The target is the ribosomal RNA small subunit methyltransferase J from Bacteria.

Target sequence: MPTFLSHRPLPVPGASRPGAPTLAVSATGDGSEKADAEELARGLALPVMTTETDFDLLLVVTPERLELRDNRDPRLGPVWVDFSHFDLRPYSAHLSRRQPLARALGKKAQAVVDATAGYCQDALLFALMGYHTTAIERSPVVMALARDGLQRLAARAGIALEKHLHLVEGDARLLLTSLKPPPEVIYLDPMFPPKRKKSAAVKKEMRLLRELVGDDPDARELLEISRRVALDRVVVKRPDDAVPLAPDPSMSIAGKLVRYDVYLTRR

Starting binder, a 78-residue minibinder: MSERSLDEAAEELFEDYLDYLDDPDPKLARLAFMLDLMKLWTEEEQDEFFKADDFTEREQALFRTVVRRIAERHRRQQ

Predicted starting complex, target first:
């Protein structure tokens, strides 16, 4: 199978837009972390930090996890993807298809493409509910953080999670039209700033995500491409009080503080 | 006749599981993931799962048999 790796070069520090942060890879610890950081840096086309000078952000391999650190303001702690709160016991709500997220996908859904996966929070839920899940994320740094968190969960649980959740790096606008077979269900969670205030920790995570990704793709454009591609539906996650991304969703499913707008695409 | 014996049904399901690992078919995704999760669970946890989803006693026996074969295969591969 040809890979669905990025159609575009990986972002470089300072590339693509004015004011983009510089980024390097580093390591802590006495084990394999330095070698792992060198391999990661090579895969991301990023420098390895040999001194602490001149990089805004650091992607740090530690004995416990992969962390993103903001060298410009070290008072706020590192950011990492943490799935330790997921419960794999049989009565867990995380495994249940009764949650609103699963209801939005439809009773017959067997597979989901998460076209804006980000840190893969929702993509992981789809996999835990037993959907064959493909998670698309264009930022190679965000993907690295997500992969580290997923690998740590898989190791703790003793399961081959990668058989159920497939990570694909690239621009979903390009990738969705080339997927074989065409997706039945496409899921979108576009990253728009909420109007409500957030804690300082949440604001930092959102800011760093935006800096790593750069300008957001036009979410409206991605929805229109998704509607042309999906064989059954496109599901769009929204804040519960937000205007729908496109007019006249076929239905909406209420969740806690969120809403899932469903655009049916099958005839 | 034993054409639909528990052992024969378990072999078919185990082969479906192995096929999924090699070439994932979305139709088998839920089944394959359930089998992967069940090998993590105690017998009591498996019982609670079966009760919540109304599995028949034959289905329960089938799934437990396949999970044992999966676990045995993993031991041989280590």
């Amino acid at each position: 199978m040809p890979t669905f790796l990025s159609h575009r070069p990986l972002p470089v520090p300072g590339a693509s837009r004015p004011g983009a942060p510089t980024l390097a890879v580093s390591a802590t610890g006495d084990g394999s972390e330095k070698a792992d950081a060198e391999e990661l840096a090579r895969g991301l086309a990023l420098p390895v930090m040999t001194t602490e000078t001149d990089f805004d952000l650091l992607l740090v391999v530690t004995p416990e996890r992969l962390e993103l650190r903001d060298n410009r303001d070290p008072r706020l702690g590192p950011v990492w993807v943490d799935f330790s709160h997921f419960d794999l016991r049989p009565y867990s709500a995380h495994l249940s298809r009764r949650q609103p997220l699963a209801r939005a996908l439809g009773k017959k859904a067997q597979a989901v493409v998460d076209a804006t996966a980000g840190y893969c929070q929702d993509a992981l839920l789809f996999a835990l509910m037993g959907y064959h899940t493909t998670a698309i994320e264009r930022s190679p740094v965000v993907m690295a953080l997500a992969r580290d968190g997923l690998q740590r969960l898989a190791a703790r649980a003793g399961i081959a999670l990668e058989k159920h959740l497939h990570l694909v790096e690239g621009d979903a606008r390009l990738l969705l039209t080339s997927l074989k077979p065409p997706p039945e269900v496409i899921y979108l969670d576009p990253m728009f700033p909420p109007k409500r205030k957030k804690s300082a920790a949440v604001k930092k995570e959102m800011r760093l995500l935006r800096e790593l990704v750069g300008d957001d793709p036009d979410a409206r454009e991605l929805l229109e491409i998704s509607r042309r591609v999906a064989l059954d539906r496109v599901v769009v996650k929204r804040p519960d009080d937000a205007v729908p991304l496109a007019p006249d969703p076929s239905m909406s499913i209420a969740g806690k503080l969120v809403r899932y707008d469903v655009y049916l695409t099958r005839r | 006749m034993s054409e639909r014996s528990l052992d024969e049904a378990a072999e078919e399901l185990f082969e479906d599981y192995l096929d999924y690992l090699d070439d994932p078919d979305p139709k088998l995704a839920r089944l394959a993931f359930m089998l992967d999760l069940m090998k993590l669970w105690t017998e009591e946890e498996q019982d609670e799962f079966f009760k919540a989803d109304d599995f028949t006693e034959r289905e329960q026996a089938l799934f437990r048999t396949v999970v044992r074969r999966i676990a045995e295969r993993h031991r041989r591969q280590q």

No lab measurements went into any of this: the structures and the binding effects are all computational predictions.

The first design carried one swap, D53E, on the binder's third helix. In the parent sequence, D53 had no steady contact with the target. The swap is predicted to be neutral, so the parent sequence stayed as it was. E53 found no steady partner either. Both side chains are acidic and differ only in length, which probably matters little where nothing is being touched.

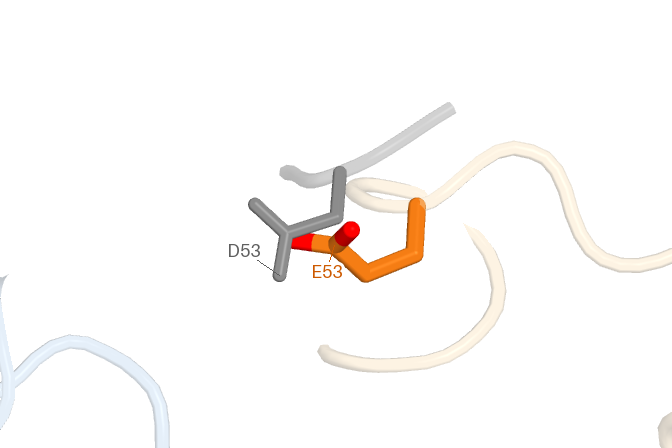
Close-up of D53E, with the old side chain in gray and the new one in orange; target residues would be blue, but none is close enough to be drawn. Each close-up shows one of several predicted models, with close polar atoms joined by dashes; the text counts only contacts that most of the models share.

The next design paired F33I with L37E, both on helix 2. F33 sat in the middle of the interface, against the target's A127, L128, G130, I159 and H164, while L37 rested on the target's L95. Together the swaps are expected to hurt binding badly, and the parent sequence was kept. The model could not place this variant reliably, so its new contacts can't be read. An acidic side chain is a poor replacement for a leucine resting on another leucine, which may be part of the trouble, but the pair doesn't show which swap did the damage.

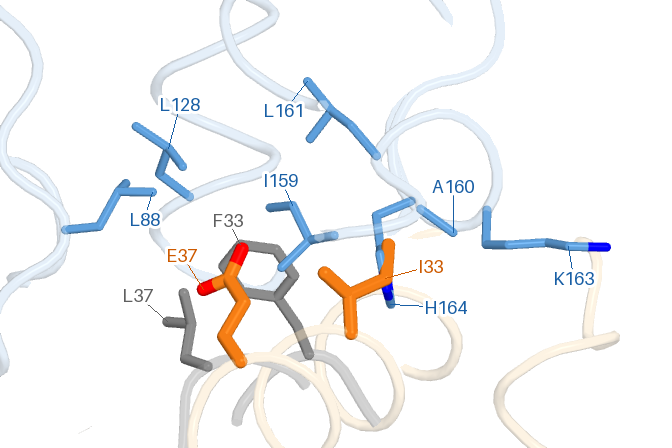
Close-up of F33I and L37E, laid onto the earlier design's pose, with target residues including L88, L128, I159 and H164.

F33Y changed the same central position alone, starting from the same F33 contacts. It is predicted to be strongly deleterious, and F33 remained in the parent sequence. Again there was no trustworthy placement to inspect. Tyrosine is phenylalanine plus a hydroxyl, so the likely problem is fitting that extra polar group into a largely nonpolar spot.

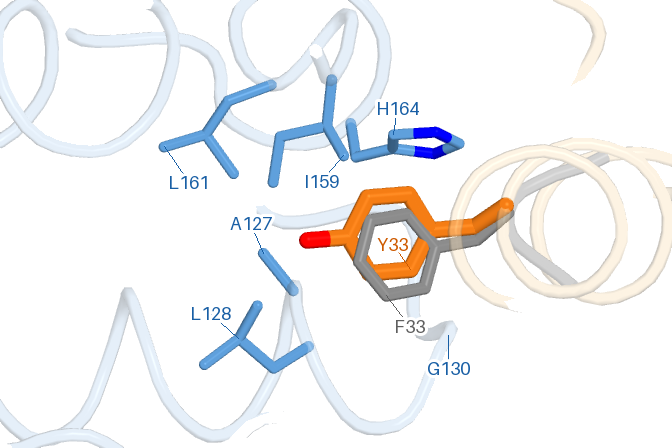
Close-up of F33Y, with target residues including A127, L128, I159 and H164.

F33L also replaced the phenylalanine, this time with a smaller, purely nonpolar side chain. This one is predicted to be beneficial, by a clear margin, and L33 was carried forward in the parent sequence. The leucine touched L128, G130 and H164 of the target, giving up A127 and I159. Fewer contacts came with a better prediction, so contact count isn't the explanation; a reasonable inference is that a compact nonpolar group suits this spot better than a bulky ring.

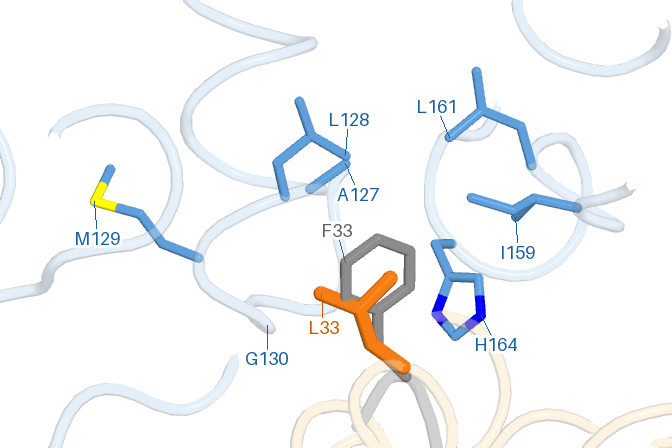
Close-up of F33L, with target residues including L128, G130, I159 and H164.

Another design combined R30N and K39R, both on helix 2. R30 lay against the target's R97 and G130, close to R97's like charge, and its backbone hydrogen-bonded with the backbone of G130. K39 made only marginal contact with the target's G158. The pair is predicted to be deleterious, so neither swap was kept. N30 held on to the backbone hydrogen bond but lost the side-chain contacts, whereas R39 gained a hydrogen bond to the backbone of G158. The binder's A52 also moved against the target's Y91. The shorter side chain at 30 may have cost contact area, though the two swaps can't be separated here.

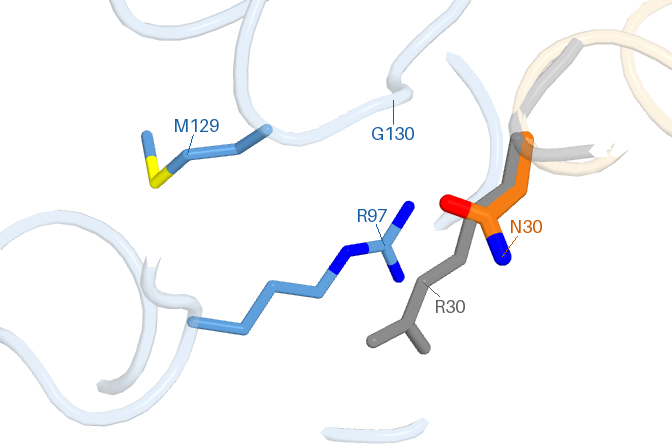
Close-up of R30N, with target residues R97, M129 and G130.

R30M tested that arginine position by itself, with the same R97 and G130 contacts at stake. It is expected to hurt a great deal, and R30 stayed. Yet M30 still touched R97 and G130 and kept the backbone hydrogen bond. A52 reached Y91 again, and the binder's P26 lost its contact with the target's Q110. On paper, removing a positive charge from beside R97 might look like relief, but the prediction goes the other way, and the contacts don't explain why.

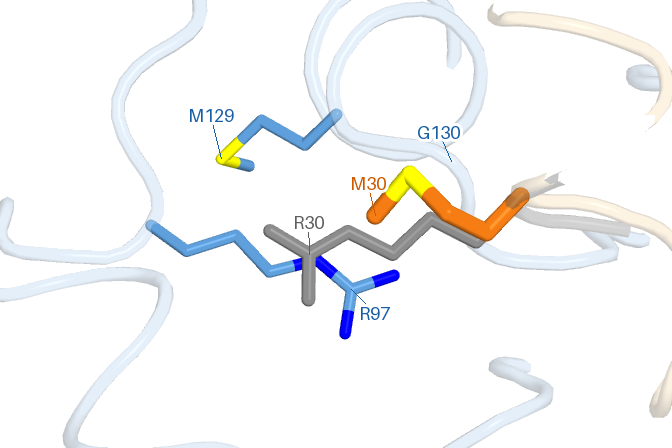
Close-up of R30M, with target residues R97, M129 and G130.

L33H and L37E were then tried together. In the parent sequence, L33 touched the target's L128, G130 and H164, and L37 rested on L95. The combination is predicted to be severely damaging, and both leucines were retained. The variant had no reliable placement, so there are no new contacts to describe. Both swaps put polar or charged groups where nonpolar ones had been, a plausible cause, but the blame can't be divided between them.

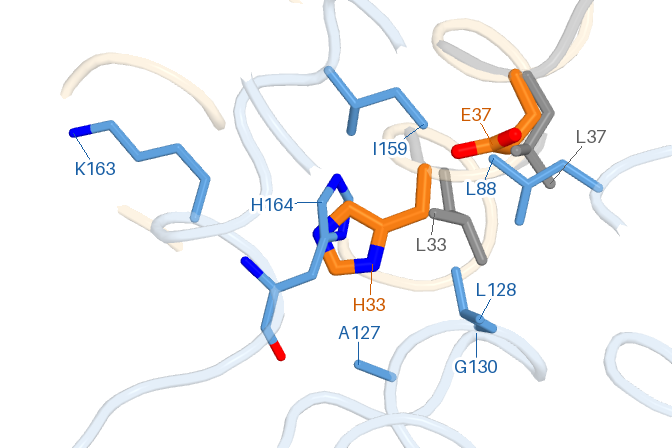
Close-up of L33H and L37E, laid onto the earlier design's pose, with target residues including L88, L128, I159 and H164.

D36E, also on helix 2, lengthened an acidic side chain without changing its charge. D36 hydrogen-bonded to the target's H164. The swap is predicted to be advantageous, again by a clear margin, and E36 joined L33 in the parent sequence. E36 kept the bond to H164 and also lay along I159 and A160. Elsewhere, the binder's P24 met K163, L37 met L88 and A52 met Y91, while L33 lost G130 and L40 lost I159. The extra length probably helps by letting one side chain hold the histidine and cover its neighbors too.

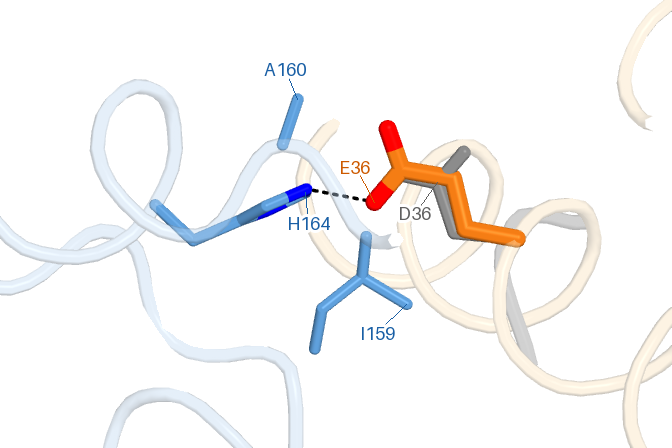
Close-up of D36E, with target residues I159, A160 and H164.

A52E took a small side chain on helix 3, in contact with the target's Y91, and made it long and acidic. It is predicted to be neutral, so A52 stayed. E52 still touched Y91, and the only other change noted was that L37 lost L88. The new side chain kept the old contact without adding another, which fits a result close to no change.

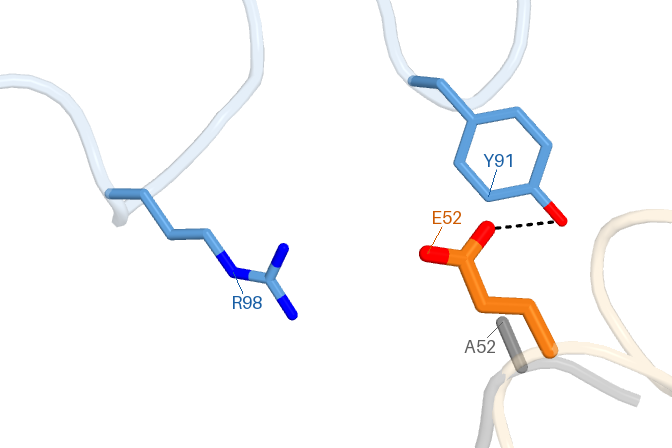
Close-up of A52E in the parent sequence carrying L33 and E36, with target residues Y91 and R98.

W41T altered the loop after helix 2. W41's side chain hydrogen-bonded to the backbone of the target's L88 and covered R89 and P90. The swap is predicted to be highly deleterious, and the tryptophan was kept. T41 lost the hydrogen bond and was left with only slight contact with R89 and P90. L37 picked up I159 but lost L88, E45 picked up Y91, and P26 lost Q110 and A111. Threonine is much smaller and has no aromatic ring, so it likely can't cover the same surface.

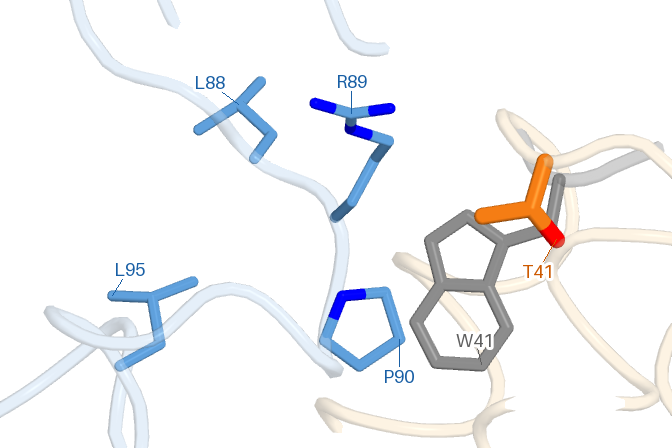
Close-up of W41T, with target residues L88, R89, P90 and L95.

E48F came with E72A. E48, on helix 3, had only a light touch on the target's Y91, and E72, on helix 4, had no steady target contact. The pair is predicted to be tolerated, with no real change, so the parent sequence stood. F48 settled against P90 and Y91, while A72 touched nothing. At the same time, P26 lost Q110 and A111, and the backbone of F49 lost its hydrogen bond to Y91. The aromatic contact gained may have been offset by those losses.

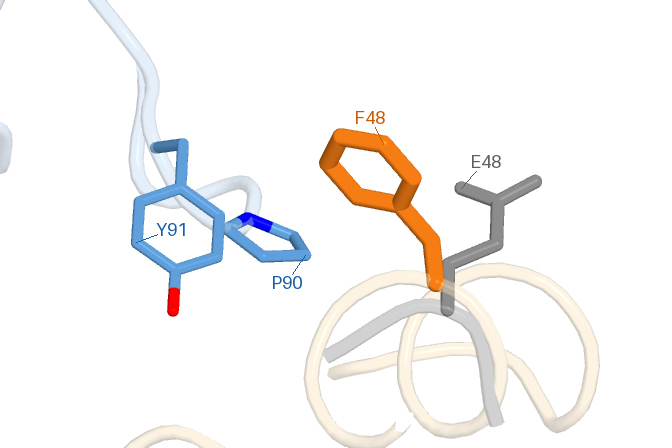
Close-up of E48F, with target residues P90 and Y91.

E48A trimmed the same glutamate, and its light touch on Y91, down to a methyl group. This too is predicted to be neutral, and E48 remained. A48 had no steady target contact, and P26 again lost Q110 and A111. Since E48 had so little contact to begin with, removing most of its side chain probably gave up little.

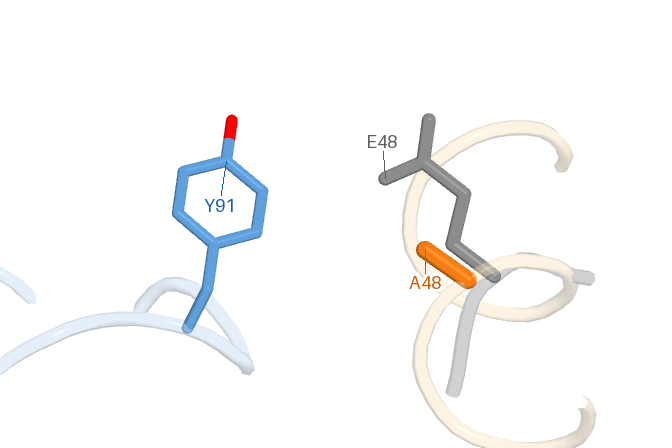
Close-up of E48A, with target residue Y91.

L33N returned to the center of helix 2, where L33 now touched the target's L128 and H164. It is expected to hurt, though less severely than the worst designs, and L33 was kept. N33 made a hydrogen bond to the backbone of L128 and touched L128 and G130. In exchange, E36 lost its hydrogen bond to H164, R30 lost G130 and P26 lost Q110. The likely reading is that one new polar contact doesn't repay the loss of a nonpolar side chain here.

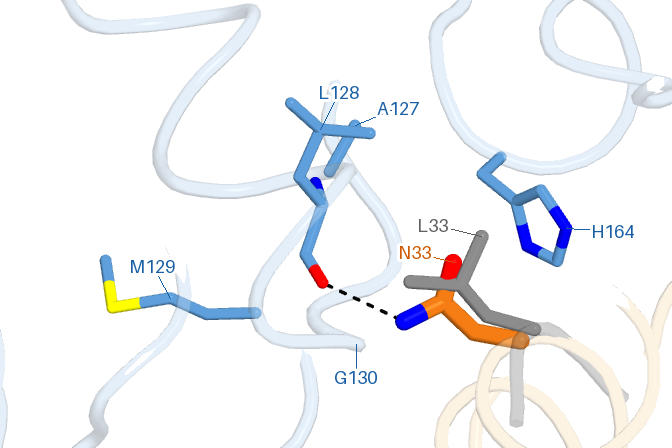
Close-up of L33N, with target residues including L128, G130 and H164.

A29T and D53E were made together. A29, on helix 2, sat against the target's H132; D53 still had no steady target contact. The pair is predicted to be beneficial, by a clear margin, and both T29 and E53 entered the parent sequence. T29 hydrogen-bonded to H132 and touched both H132 and H164, while E53 now hydrogen-bonded to Y91. P26 lost Q110 and A111, and F49 lost its backbone bond to Y91. Threonine adds a hydroxyl beside a polar histidine, which may well help. D53E alone had been neutral in the starting sequence, but that was a different background, so the credit stays shared.

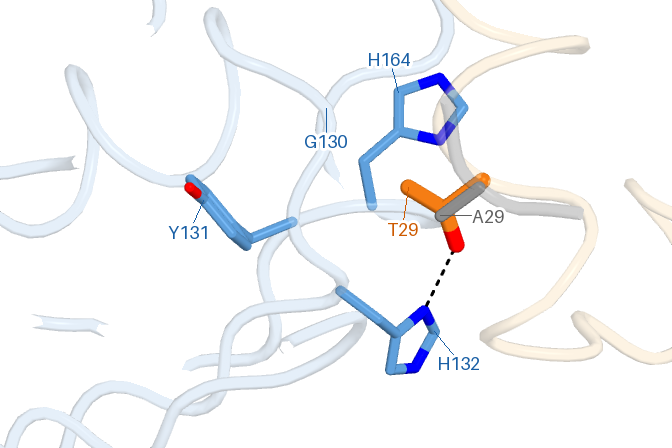
Close-up of A29T, with target residues G130, Y131, H132 and H164.

L21D went into helix 1. L21 lay against the target's K163, and its backbone hydrogen-bonded to that same lysine. The swap is predicted to be severely deleterious, so L21 stayed. D21 kept both contacts and even added a salt bridge to K163. Meanwhile T29 gained G130, E36 lost A160 and its bond to H164, and K39 lost its hydrogen bond to the backbone of A157. The salt bridge evidently didn't rescue the prediction; losing leucine's nonpolar bulk may cost more than the charge pairing returns.

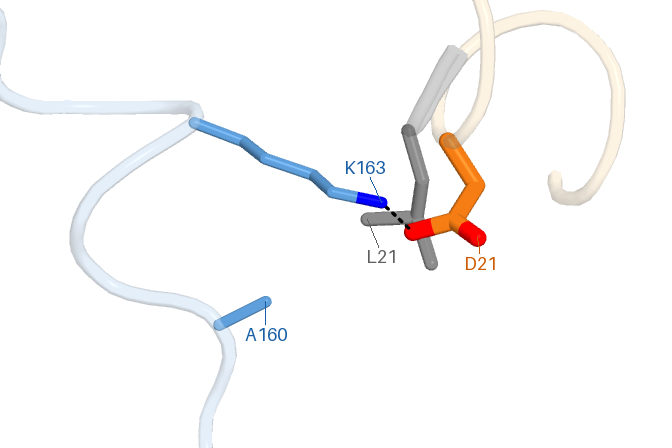
Close-up of L21D, with target residues A160 and K163.

L21E was paired with L40V on helix 2. L21 had the K163 contacts just described, and L40 sat against the target's L88 and A157. Together they are expected to be very damaging, and neither was adopted. E21 had only a faint contact with K163, and V40 shifted to G158 and I159. P26 regained A111, but L37 lost L88, and K39 lost both its bond to A157's backbone and its contact with G158. Replacing a nonpolar leucine with an acid at 21 is a likely contributor, though the smaller side chain at 40 could share the blame.

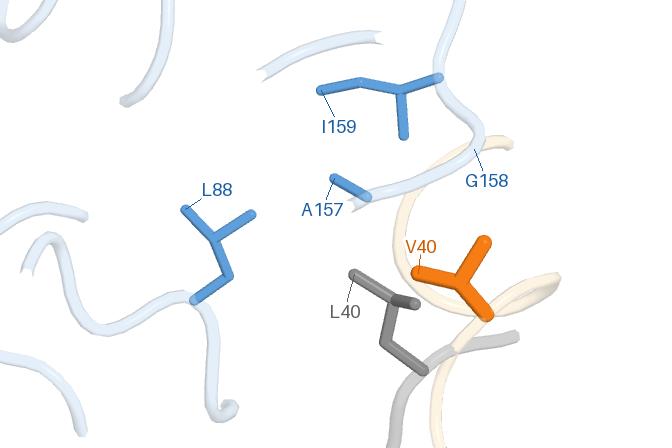
Close-up of L40V, with target residues L88, A157, G158 and I159.

A52E was tried again, now with T29 and E53 present; A52 was still touching Y91. It is again predicted to be neutral, and A52 was retained. E52 kept Y91 and formed a salt bridge with the target's R98. L37 gained I159 and E48 gained Y91, but R30 lost R97, L37 lost L95 and F49 lost Y91. The new charge pairing may simply have been balanced by the contacts lost.

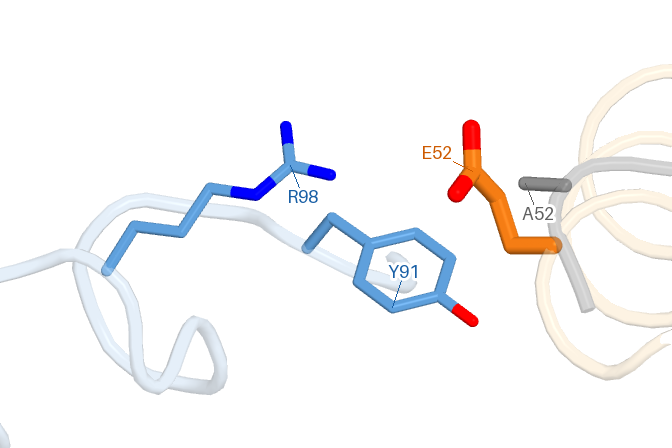
Close-up of A52E in the parent sequence carrying T29 and E53, with target residues Y91 and R98.

That leaves the design with A29T, F33L, D36E and D53E as the overall best, predicted to be far better than the starting binder.

Best binder sequence: MSERSLDEAAEELFEDYLDYLDDPDPKLTRLALMLELMKLWTEEEQDEFFKAEDFTEREQALFRTVVRRIAERHRRQQ

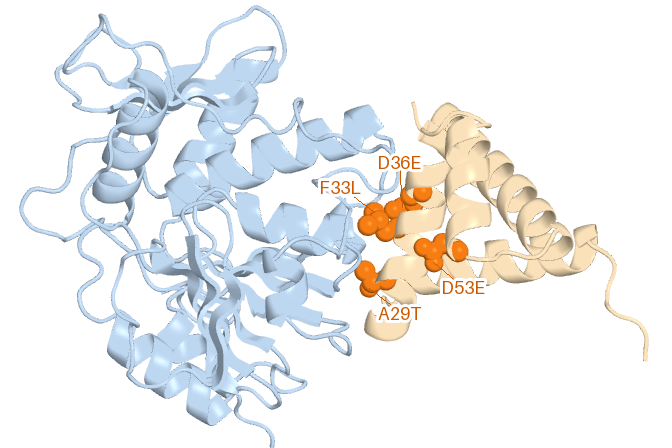
The whole final complex, with the target in pale blue, the binder in pale orange and the side chains that differ from the start as orange spheres.

What the predictions favor for this target is a mostly nonpolar helix 2 with a few well-placed polar groups. Position 33 wants a compact nonpolar side chain: leucine did better than phenylalanine, while tyrosine and asparagine were both worse. Isoleucine and histidine were only tried alongside L37E, so they remain unsettled. Leucine at 37 looks worth keeping, since both designs with glutamate there did very badly, but that swap was never tested alone. Position 36 favors an acid long enough to reach H164 and lie along I159 and A160. Threonine at 29 looks promising beside H132, with the caveat that it arrived together with D53E.

Around that core, keep the tryptophan at 41, which covers R89 and P90 and bonds to the backbone of L88. Keep leucine at 21 as well: aspartate there was very damaging despite a salt bridge to K163, and glutamate also did badly, though only alongside L40V. Keep arginine at 30, even though the contacts don't say why methionine fared so poorly. Positions 48 and 52, near Y91, are permissive, so they are poor places to look for large gains but reasonable ones to adjust for other reasons. Above all, avoid trading buried nonpolar contact for a single new hydrogen bond or salt bridge; at 33 and 21, the predictions counted that as a loss.